# Tuning a minibinder against CbiX

The target is the cobalamin biosynthesis protein CbiX from an unclassified Streptomyces, possibly just one domain of it.

Target sequence: MRLTLVAFASPDRAARPWLEPDYVADLLYGAARPEELVEHVSASCGPGHVIVGFHTRHAPTDTGVTAILTGLVERALSTRPELAAWSVPAKAL

Starting minibinder: SEEEELRREIEEIILRNLRNVADILEEFLPEDRIRALRKNFRGYARNMASKIVKEILKDGDKSERRKYYKLILDLFLRMIEKLIEELRRERRR

The predicted pose of the binder on its target:
């Protein structure tokens, strides 16, 4: 079992209100694929940013889990026109 | 002991994710705040892990591992949000 954080941010943080944590978690959970092994998703939302916590069935020693979950996040963001401009910061990868 | 093994496991999870959080937060917080966070990663991780273990032990029912993973995630995100708020606040001295 593994806990992984992924974050995403708005390009215009001053102009955007906070997102609802439950809305974000539901969006991400609905976008998850079975092979991504997601057990639970939670979100913490702030001004212009979101931090997402994933619990997955990956082993602690598995590699590439952050990249897999980043792909999940990017996929989910692309399904909502108002979120398509939000992105995962390159440093967080 | 089982408690100490659990605390160490949680501490390792938190430490890894604090590094990712600091990378995310560089866009939002003053550089001196981020530098201070990085200097104290181990202390923050130990503190958070200790608090999480105490909450797990209060629950009393250790038979359901899925319950523990959700509790860990929710508490960790809550503590990270409070840490972000603390690092944003202006301090007077």
């Amino acid at each position: 079992m593994r806990l992984t954080l992924v974050a995403f941010a708005s390009p215009d943080r001053a102009a955007r209100p906070w997102l609802e944590p439950d809305y974000v978690a539901d969006l991400l959970y609905g976008a998850a694929r079975p092979e991504e092994l997601v057990e639970h998703v939670s979100a913490s939302c702030g001004p212009g940013h979101v931090i997402v916590g994933f619990h997955t069935r990956h082993a602690p020693t598995d590699t590439g889990v952050t990249a897999i979950l980043t792909g999940l996040v990017e996929r989910a963001l692309s399904t909502r026109p108002e979120l398509a401009a939000w992105s995962v910061p390159a440093k967080a990868l | 002991s089982e408690e100490e093994e659990l605390r160490r496991e949680i501490e390792e999870i938190i430490l890894r994710n604090l590094r990712n959080v600091a990378d995310i937060l560089e866009e939002f917080l003053p550089e001196d705040r981020i530098r201070a966070l990085r200097k104290n990663f181990r202390g923050y991780a130990r503190n958070m892990a200790s608090k999480i273990v105490k909450e797990i032990l209060k629950d009393g029912d250790k038979s359901e591992r899925r319950k523990y993973y959700k509790l860990i995630l929710d508490l960790f995100l809550r503590m990270i949000e409070k840490l972000i708020e603390e690092l944003r606040r202006e301090r007077r001295r």

Every structure here, and every verdict on whether binding rises, falls or holds, is computed rather than measured.

## Helix 1 and the Pro89 loop

Binder Asp23, in helix 1, rests against target Lys91. True or false: compared with the starting design, D23P changes predicted binding very little.

False; predicted binding improves, and this becomes the working design. Pro23 meets target Pro89, while binder Asn20 gains a hydrogen bond to target Thr66 and binder Val21 reaches target Leu5 and Ala7. Binder Glu26 loses its salt bridge to Lys91, and binder Phe28 leaves target Arg13. Proline may reseat the helix a little closer to the target's strands.

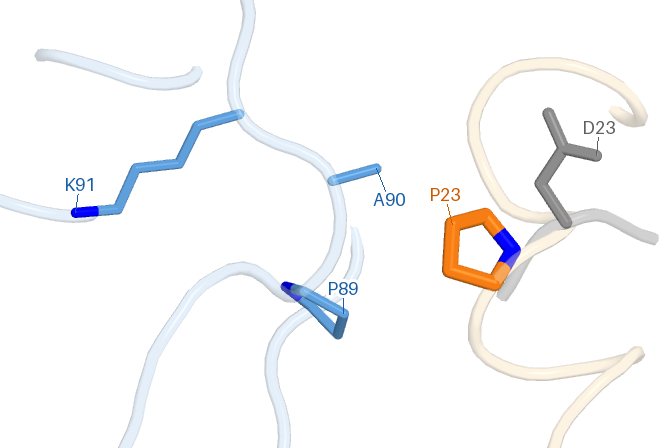
D23P beside target Pro89, Ala90 and Lys91, with the old side chain gray, the new one orange and target residues blue. Throughout, dashed lines are the polar contacts of just the one model drawn; the discussion ignores those that don't recur across predictions.

## Helix 3 along the strands and the Pro47 loop

In helix 3, binder Leu77 covers target Ser42, Ala43, Ser44 and Ile51, while binder Arg88 hydrogen-bonds to target His49 and the Pro47 backbone. Please excuse the basic question, but what do L77I and R88K together do to predicted affinity?

They reduce it, and neither is kept. Ile77 only grazes target Leu5, Ser44 and Ile51, and Lys88 just brushes Pro47. Isoleucine branches nearer the backbone and lysine offers fewer hydrogen-bond donors, so either could be responsible.

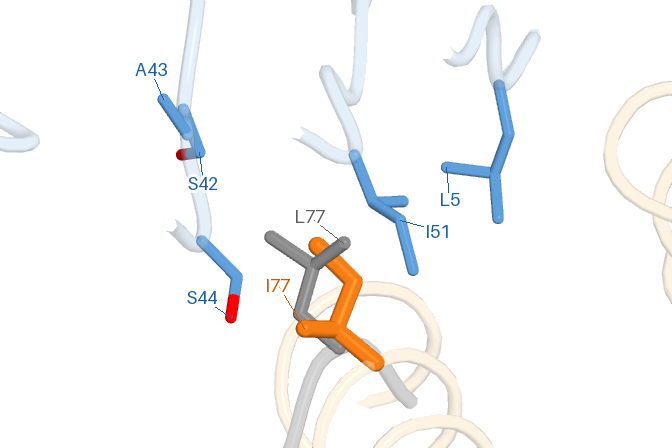
L77I with target Leu5, Ser42, Ala43, Ser44 and Ile51.

Binder Glu81 lies against target Ser44 and hydrogen-bonds to His49, which binder Arg88 also holds, along with Pro47. Can I order E81V with R88Y and expect no loss of binding?

No, predicted binding drops sharply, and the pair is rejected. Val81 keeps only Ser44, and Tyr88 turns to hydrogen-bond with target Arg16. Losing the hold on His49 from both positions is a plausible cause.

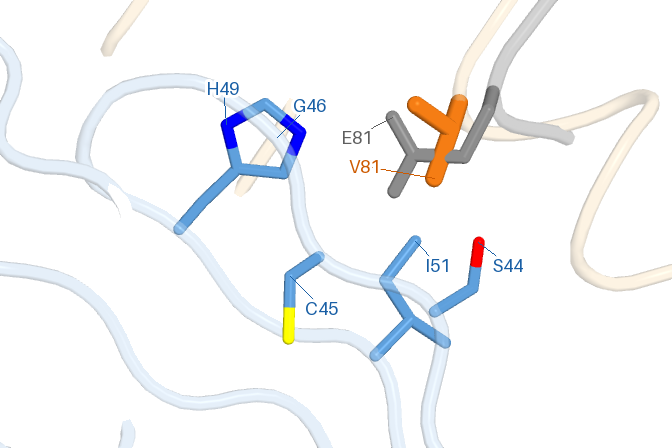
E81V with target Ser44, Cys45, Gly46, His49 and Ile51.

Earlier in helix 3, binder Arg66 touches target Met1, and binder Leu73 sits among target Leu3, Ser42, Gly53 and His55. True or false: R66N with L73Y leaves modelled binding close to that of the working design.

False; it deteriorates greatly, and both are dropped. The variant has no reliable predicted placement on the target. Tyrosine may be too bulky for leucine's spot, but this round cannot separate the substitutions.

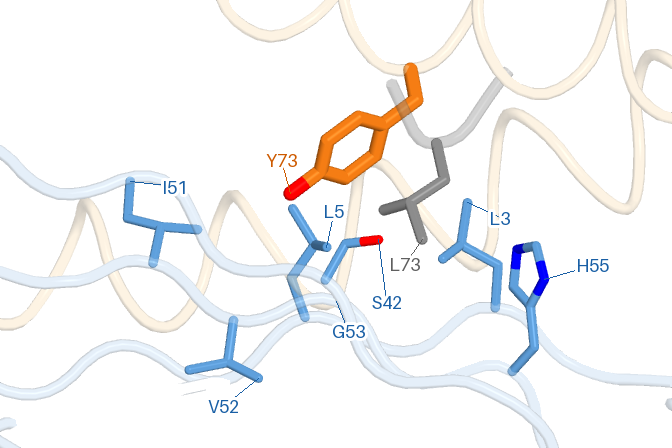
L73Y, laid onto the earlier design's pose, with target Leu3, Leu5, Ser42, Ile51, Gly53 and His55.

Binder Arg88 still hydrogen-bonds to target His49 and the Pro47 backbone. What does R88L alone do to predicted affinity?

It lowers it, so arginine stays. Leu88 finds no lasting partner on the target. Its nonpolar side chain probably gives up the polar contacts with nothing to replace them.

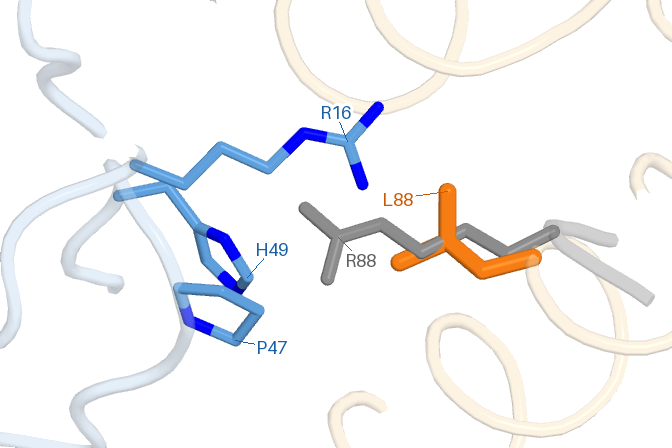
R88L with target Arg16, Pro47 and His49.

## Helix 1 from Arg13 to the strands

Binder Phe28, in helix 1, has no consistent target contact in the working design. Can I order F28Y and expect binding to hold up?

Yes, predicted binding improves greatly, and F28Y joins the working design. Tyr28 lies against target Arg13 and hydrogen-bonds to it, although binder Ile24 loses touch with target Pro89. The added hydroxyl likely gives the ring a way to engage this polar loop.

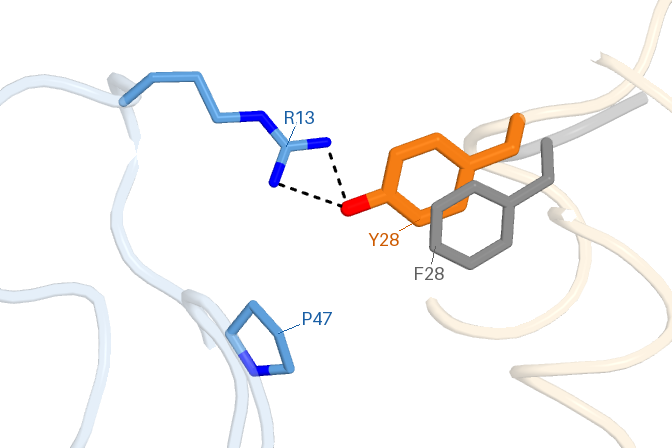
F28Y with target Arg13 and Pro47.

Binder Ile24 nestles against target Ala7 and His49. True or false: I24L changes predicted binding very little.

True, and isoleucine stays. Leu24 keeps both contacts and adds target Ile51 and Pro89, while binder Arg66 loses a salt bridge to target Glu39. The patch seems to accept either aliphatic shape, and extra contacts need not mean a better prediction.

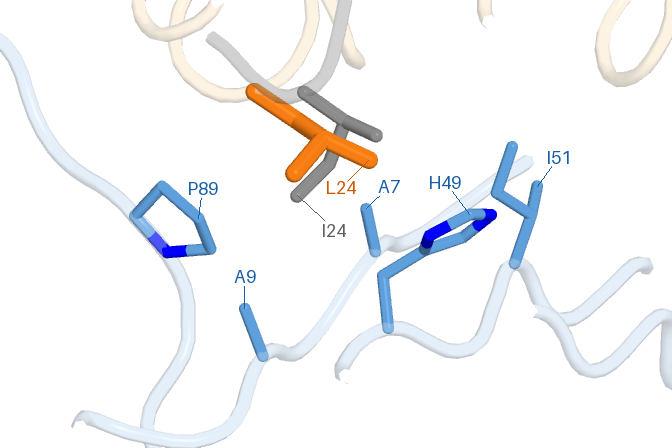
I24L with target Ala7, Ala9, His49, Ile51 and Pro89.

Binder Asn20 hydrogen-bonds to target Thr66 and the Leu5 backbone, and binder Ile80, in helix 3, touches target Ile51. What happens to predicted affinity with N20Q and I80W?

It falls steeply, and neither is retained. No trustworthy bound arrangement emerges. Glutamine may overshoot asparagine's partners, or tryptophan may crowd Ile51.

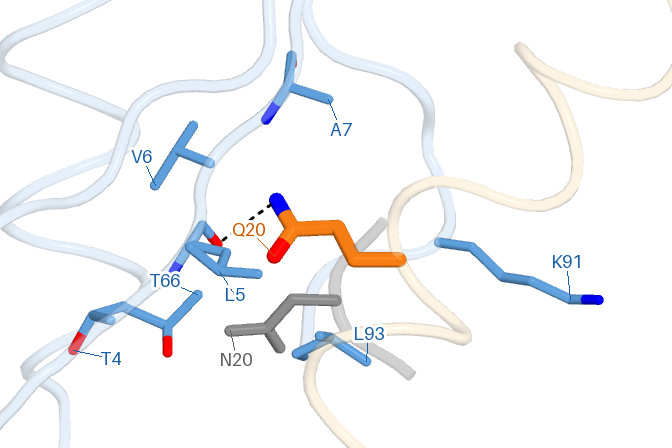
N20Q with nearby target residues, including Thr4, Leu5, Val6, Ala7 and Thr66.

## Both helices across the target's face

Binder Glu27 forms a salt bridge with target Arg13, while binder Leu73 contacts target Leu3, Ser42, Gly53 and His55. Can I order E27F with L73H without expecting weaker binding?

No, modelled binding is far weaker, so the working design stands. Phe27 meets target Ala9 and hydrogen-bonds to Arg13 through backbone, but the salt bridge is gone. His73 trades leucine's packing for a hydrogen bond to Ser42, and binder Ile13 leaves target Leu3. Lost nonpolar packing may contribute, though the paired change leaves this uncertain.

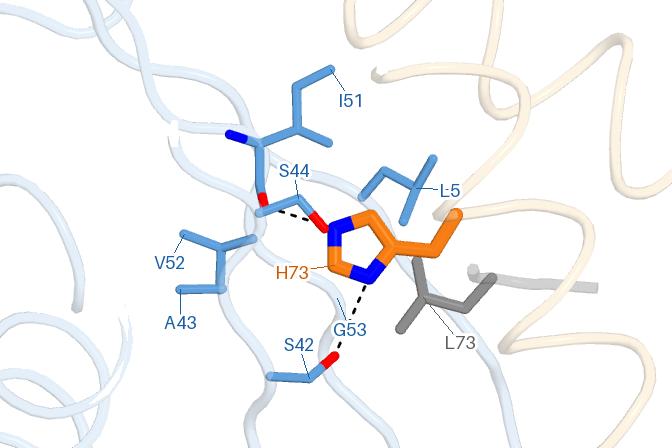
L73H, with the old binder laid onto the new pose, near target Leu5, Ser42, Ser44, Ile51 and Gly53.

Binder Glu26 now has no regular target partner, and binder Phe76 rests on target Leu5. True or false: E26R with F76Q makes little difference to predicted binding.

False; it improves, and both enter the working design. Arg26 hydrogen-bonds to the backbone of target Ala90 and leans on Ala92, while Gln76 still touches Leu5. Binder Tyr69 and Ile72 gain contact with target Leu3, though Tyr69 loses its backbone hydrogen bond to target His55. Arginine's reach may help, as may the slimmer glutamine, but neither can be credited alone.

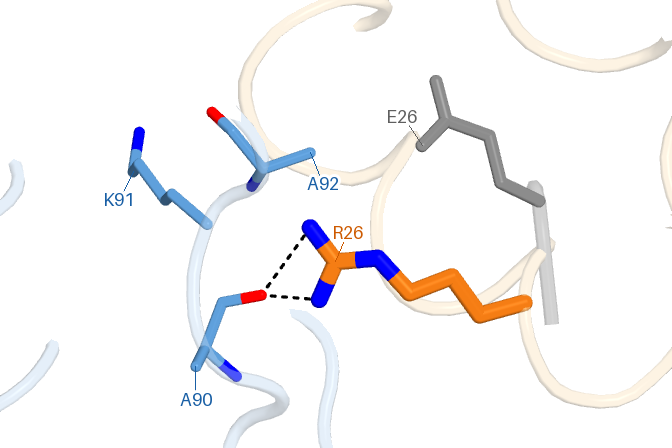
E26R, with the old binder laid onto the new pose, beside target Ala90, Lys91 and Ala92.

Binder Leu73 now sits against target Leu3 and Gly53. What does L73F do to predicted affinity?

It reduces it greatly, and leucine stays. Phe73 adds target Leu5 and Ser42, but binder Asp74 loses its hydrogen bond to Ser42, binder Leu77 leaves Leu5, and binder Ile24 leaves target Pro89. A rigid ring probably fits poorly here and displaces its neighbours, consistent with the rounds containing tyrosine and histidine.

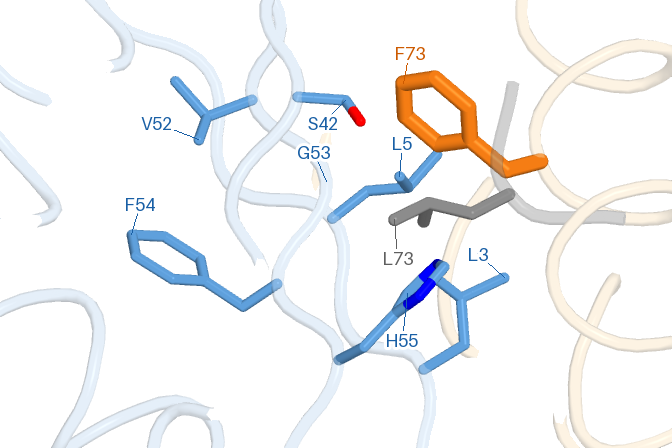
L73F with target Leu3, Leu5, Ser42, Val52, Gly53, Phe54 and His55.

Binder Arg88 now touches target Pro47 and lies near the similarly positive target Arg16. Can I order R88E and expect to keep binding?

Yes, it should hold steady, though the substitution is not adopted. Glu88 forms a salt bridge with Arg16 but leaves Pro47, and binder Arg92 now sits close to Arg16. These effects may cancel. Unlike leucine, glutamate has a polar interaction to offer in exchange.

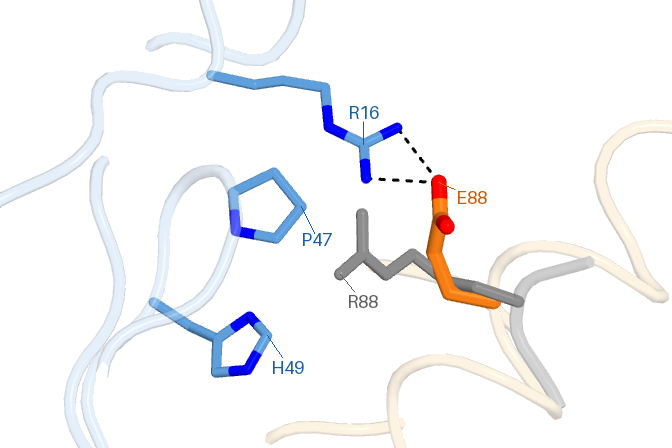
R88E with target Arg16, Pro47 and His49.

Binder Arg26 holds the target's Ala90 backbone and Ala92, and binder Gln76 touches target Leu5. True or false: R26P with Q76F barely alters computed binding.

False; it deteriorates sharply, and both are discarded. Pro26 only skims target Arg13, and the restored Phe76 still contacts Leu5. Binder Tyr69 leaves target Leu3, and binder Asp74 loses its bond to target Ser42. Proline cannot reproduce arginine's hydrogen bond and may distort the helix, but phenylalanine's return could also matter.

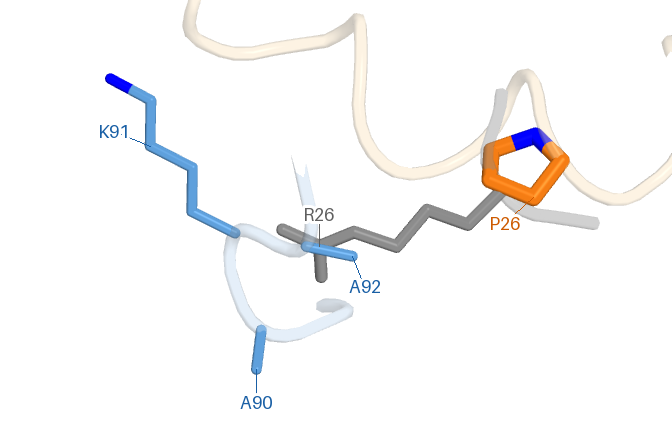
R26P with target Ala90, Lys91 and Ala92.

## Helix 1 along Ala9, Ala7 and Leu5

Binder Glu27 lies against target Arg13 and forms a salt bridge with it. What does E27L do to predicted affinity?

It leaves it about the same, and glutamate stays. Leu27 settles on target Ala9 instead. Either nonpolar packing compensates or the salt bridge contributes little, suggesting that its loss did not by itself cause the drop seen with E27F and L73H.

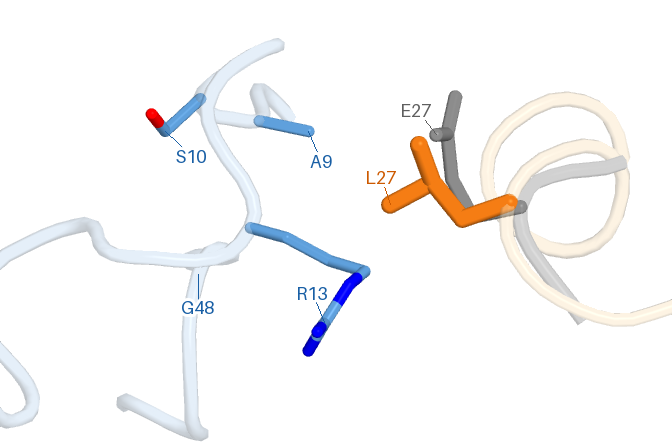
E27L with target Ala9, Ser10, Arg13 and Gly48.

Binder Ile24 now contacts target Ala7, Ala9, His49 and Pro89. Can I order I24L in this newer working design without expecting a loss?

Yes, predicted binding holds steady, and isoleucine is again retained. Leu24 keeps those partners except Ala9, further suggesting that either shape fits.

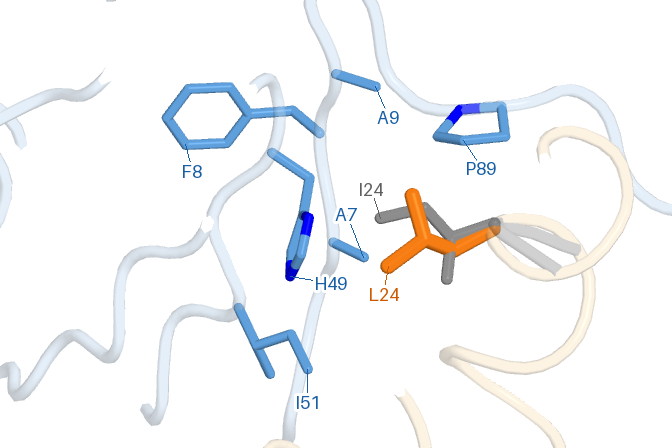
I24L with target Ala7, Phe8, Ala9, His49, Ile51 and Pro89.

Binder Ile24 occupies that same patch, and binder Glu81 hydrogen-bonds to target His49. True or false: I24F with E81A changes predicted binding very little.

False; it weakens, and the pair is set aside. Phe24 keeps isoleucine's partners, but Ala81 loses His49 and scarcely reaches target Ser44 and Ile51. Binder Asn20 also loses its bond to the target's Leu5 backbone. The missing glutamate may matter, as with E81V, or the ring may nudge helix 1.

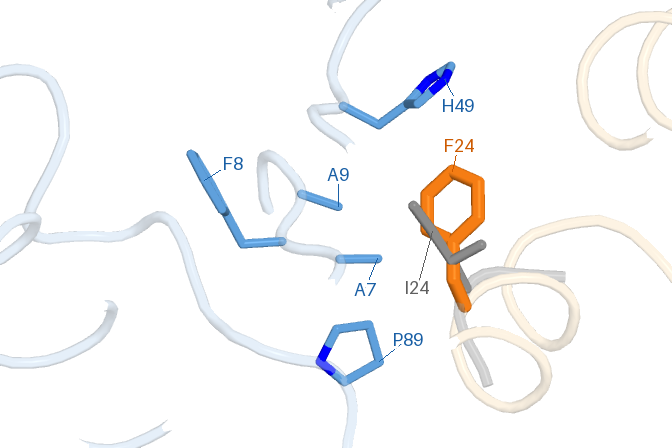
I24F with target Ala7, Phe8, Ala9, His49 and Pro89.

Binder Asn17 hydrogen-bonds to the backbone of target Leu3 and Leu5, and binder Tyr69 rests on target Met1 and Leu3. What do N17W and Y69F do to predicted affinity?

They cut it sharply, and neither is kept. The variant cannot be placed on the target with confidence. Tryptophan is unlikely to mimic the small amide's grip on the strand, although losing the tyrosine hydroxyl may also count.

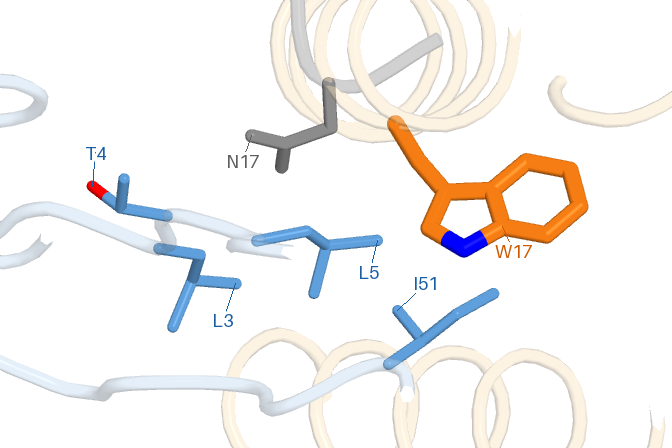
N17W, laid onto the earlier design's pose, with target Leu3, Thr4, Leu5 and Ile51.

## The interface as a whole

The best design carries D23P, E26R, F28Y and F76Q. It has a confidently modelled interface and is predicted to bind far better than the start.

Final sequence: SEEEELRREIEEIILRNLRNVAPILREYLPEDRIRALRKNFRGYARNMASKIVKEILKDGDKSERRKYYKLILDLQLRMIEKLIEELRRERRR

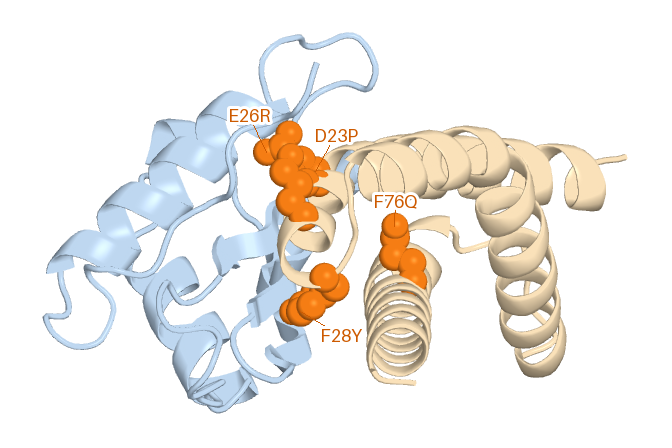
The final complex, with the target pale blue, the binder pale orange and side chains that differ from the start as orange spheres.

On helix 1, the predictions favor keeping the small amides of binder Asn17 and Asn20 against the target's Leu3 to Leu5 backbone, with Val21 and isoleucine or leucine at 24 covering the surface around target Ala7. They favor binder Pro23 beside target Pro89 and, as a pair, binder Arg26 at target Ala90 with Gln76 on target Leu5. Tyrosine at binder position 28 brings a large predicted gain, but its contact with target Arg13 does not persist in the final model, so the reason remains uncertain. Position 27 accepts glutamate or leucine.

On helix 3, they favor binder Leu73 and Leu77 lying across the target's strands, Asp74 bonded to target Ser42, Glu81 bonded to target His49, and arginine or glutamate at 88. They argue against a ring at 73 and leucine at 88. Tryptophan at 17 or 80, glutamine at 20, proline at 26 and short nonpolar residues at 81 also warrant caution, although each is seen only alongside another substitution.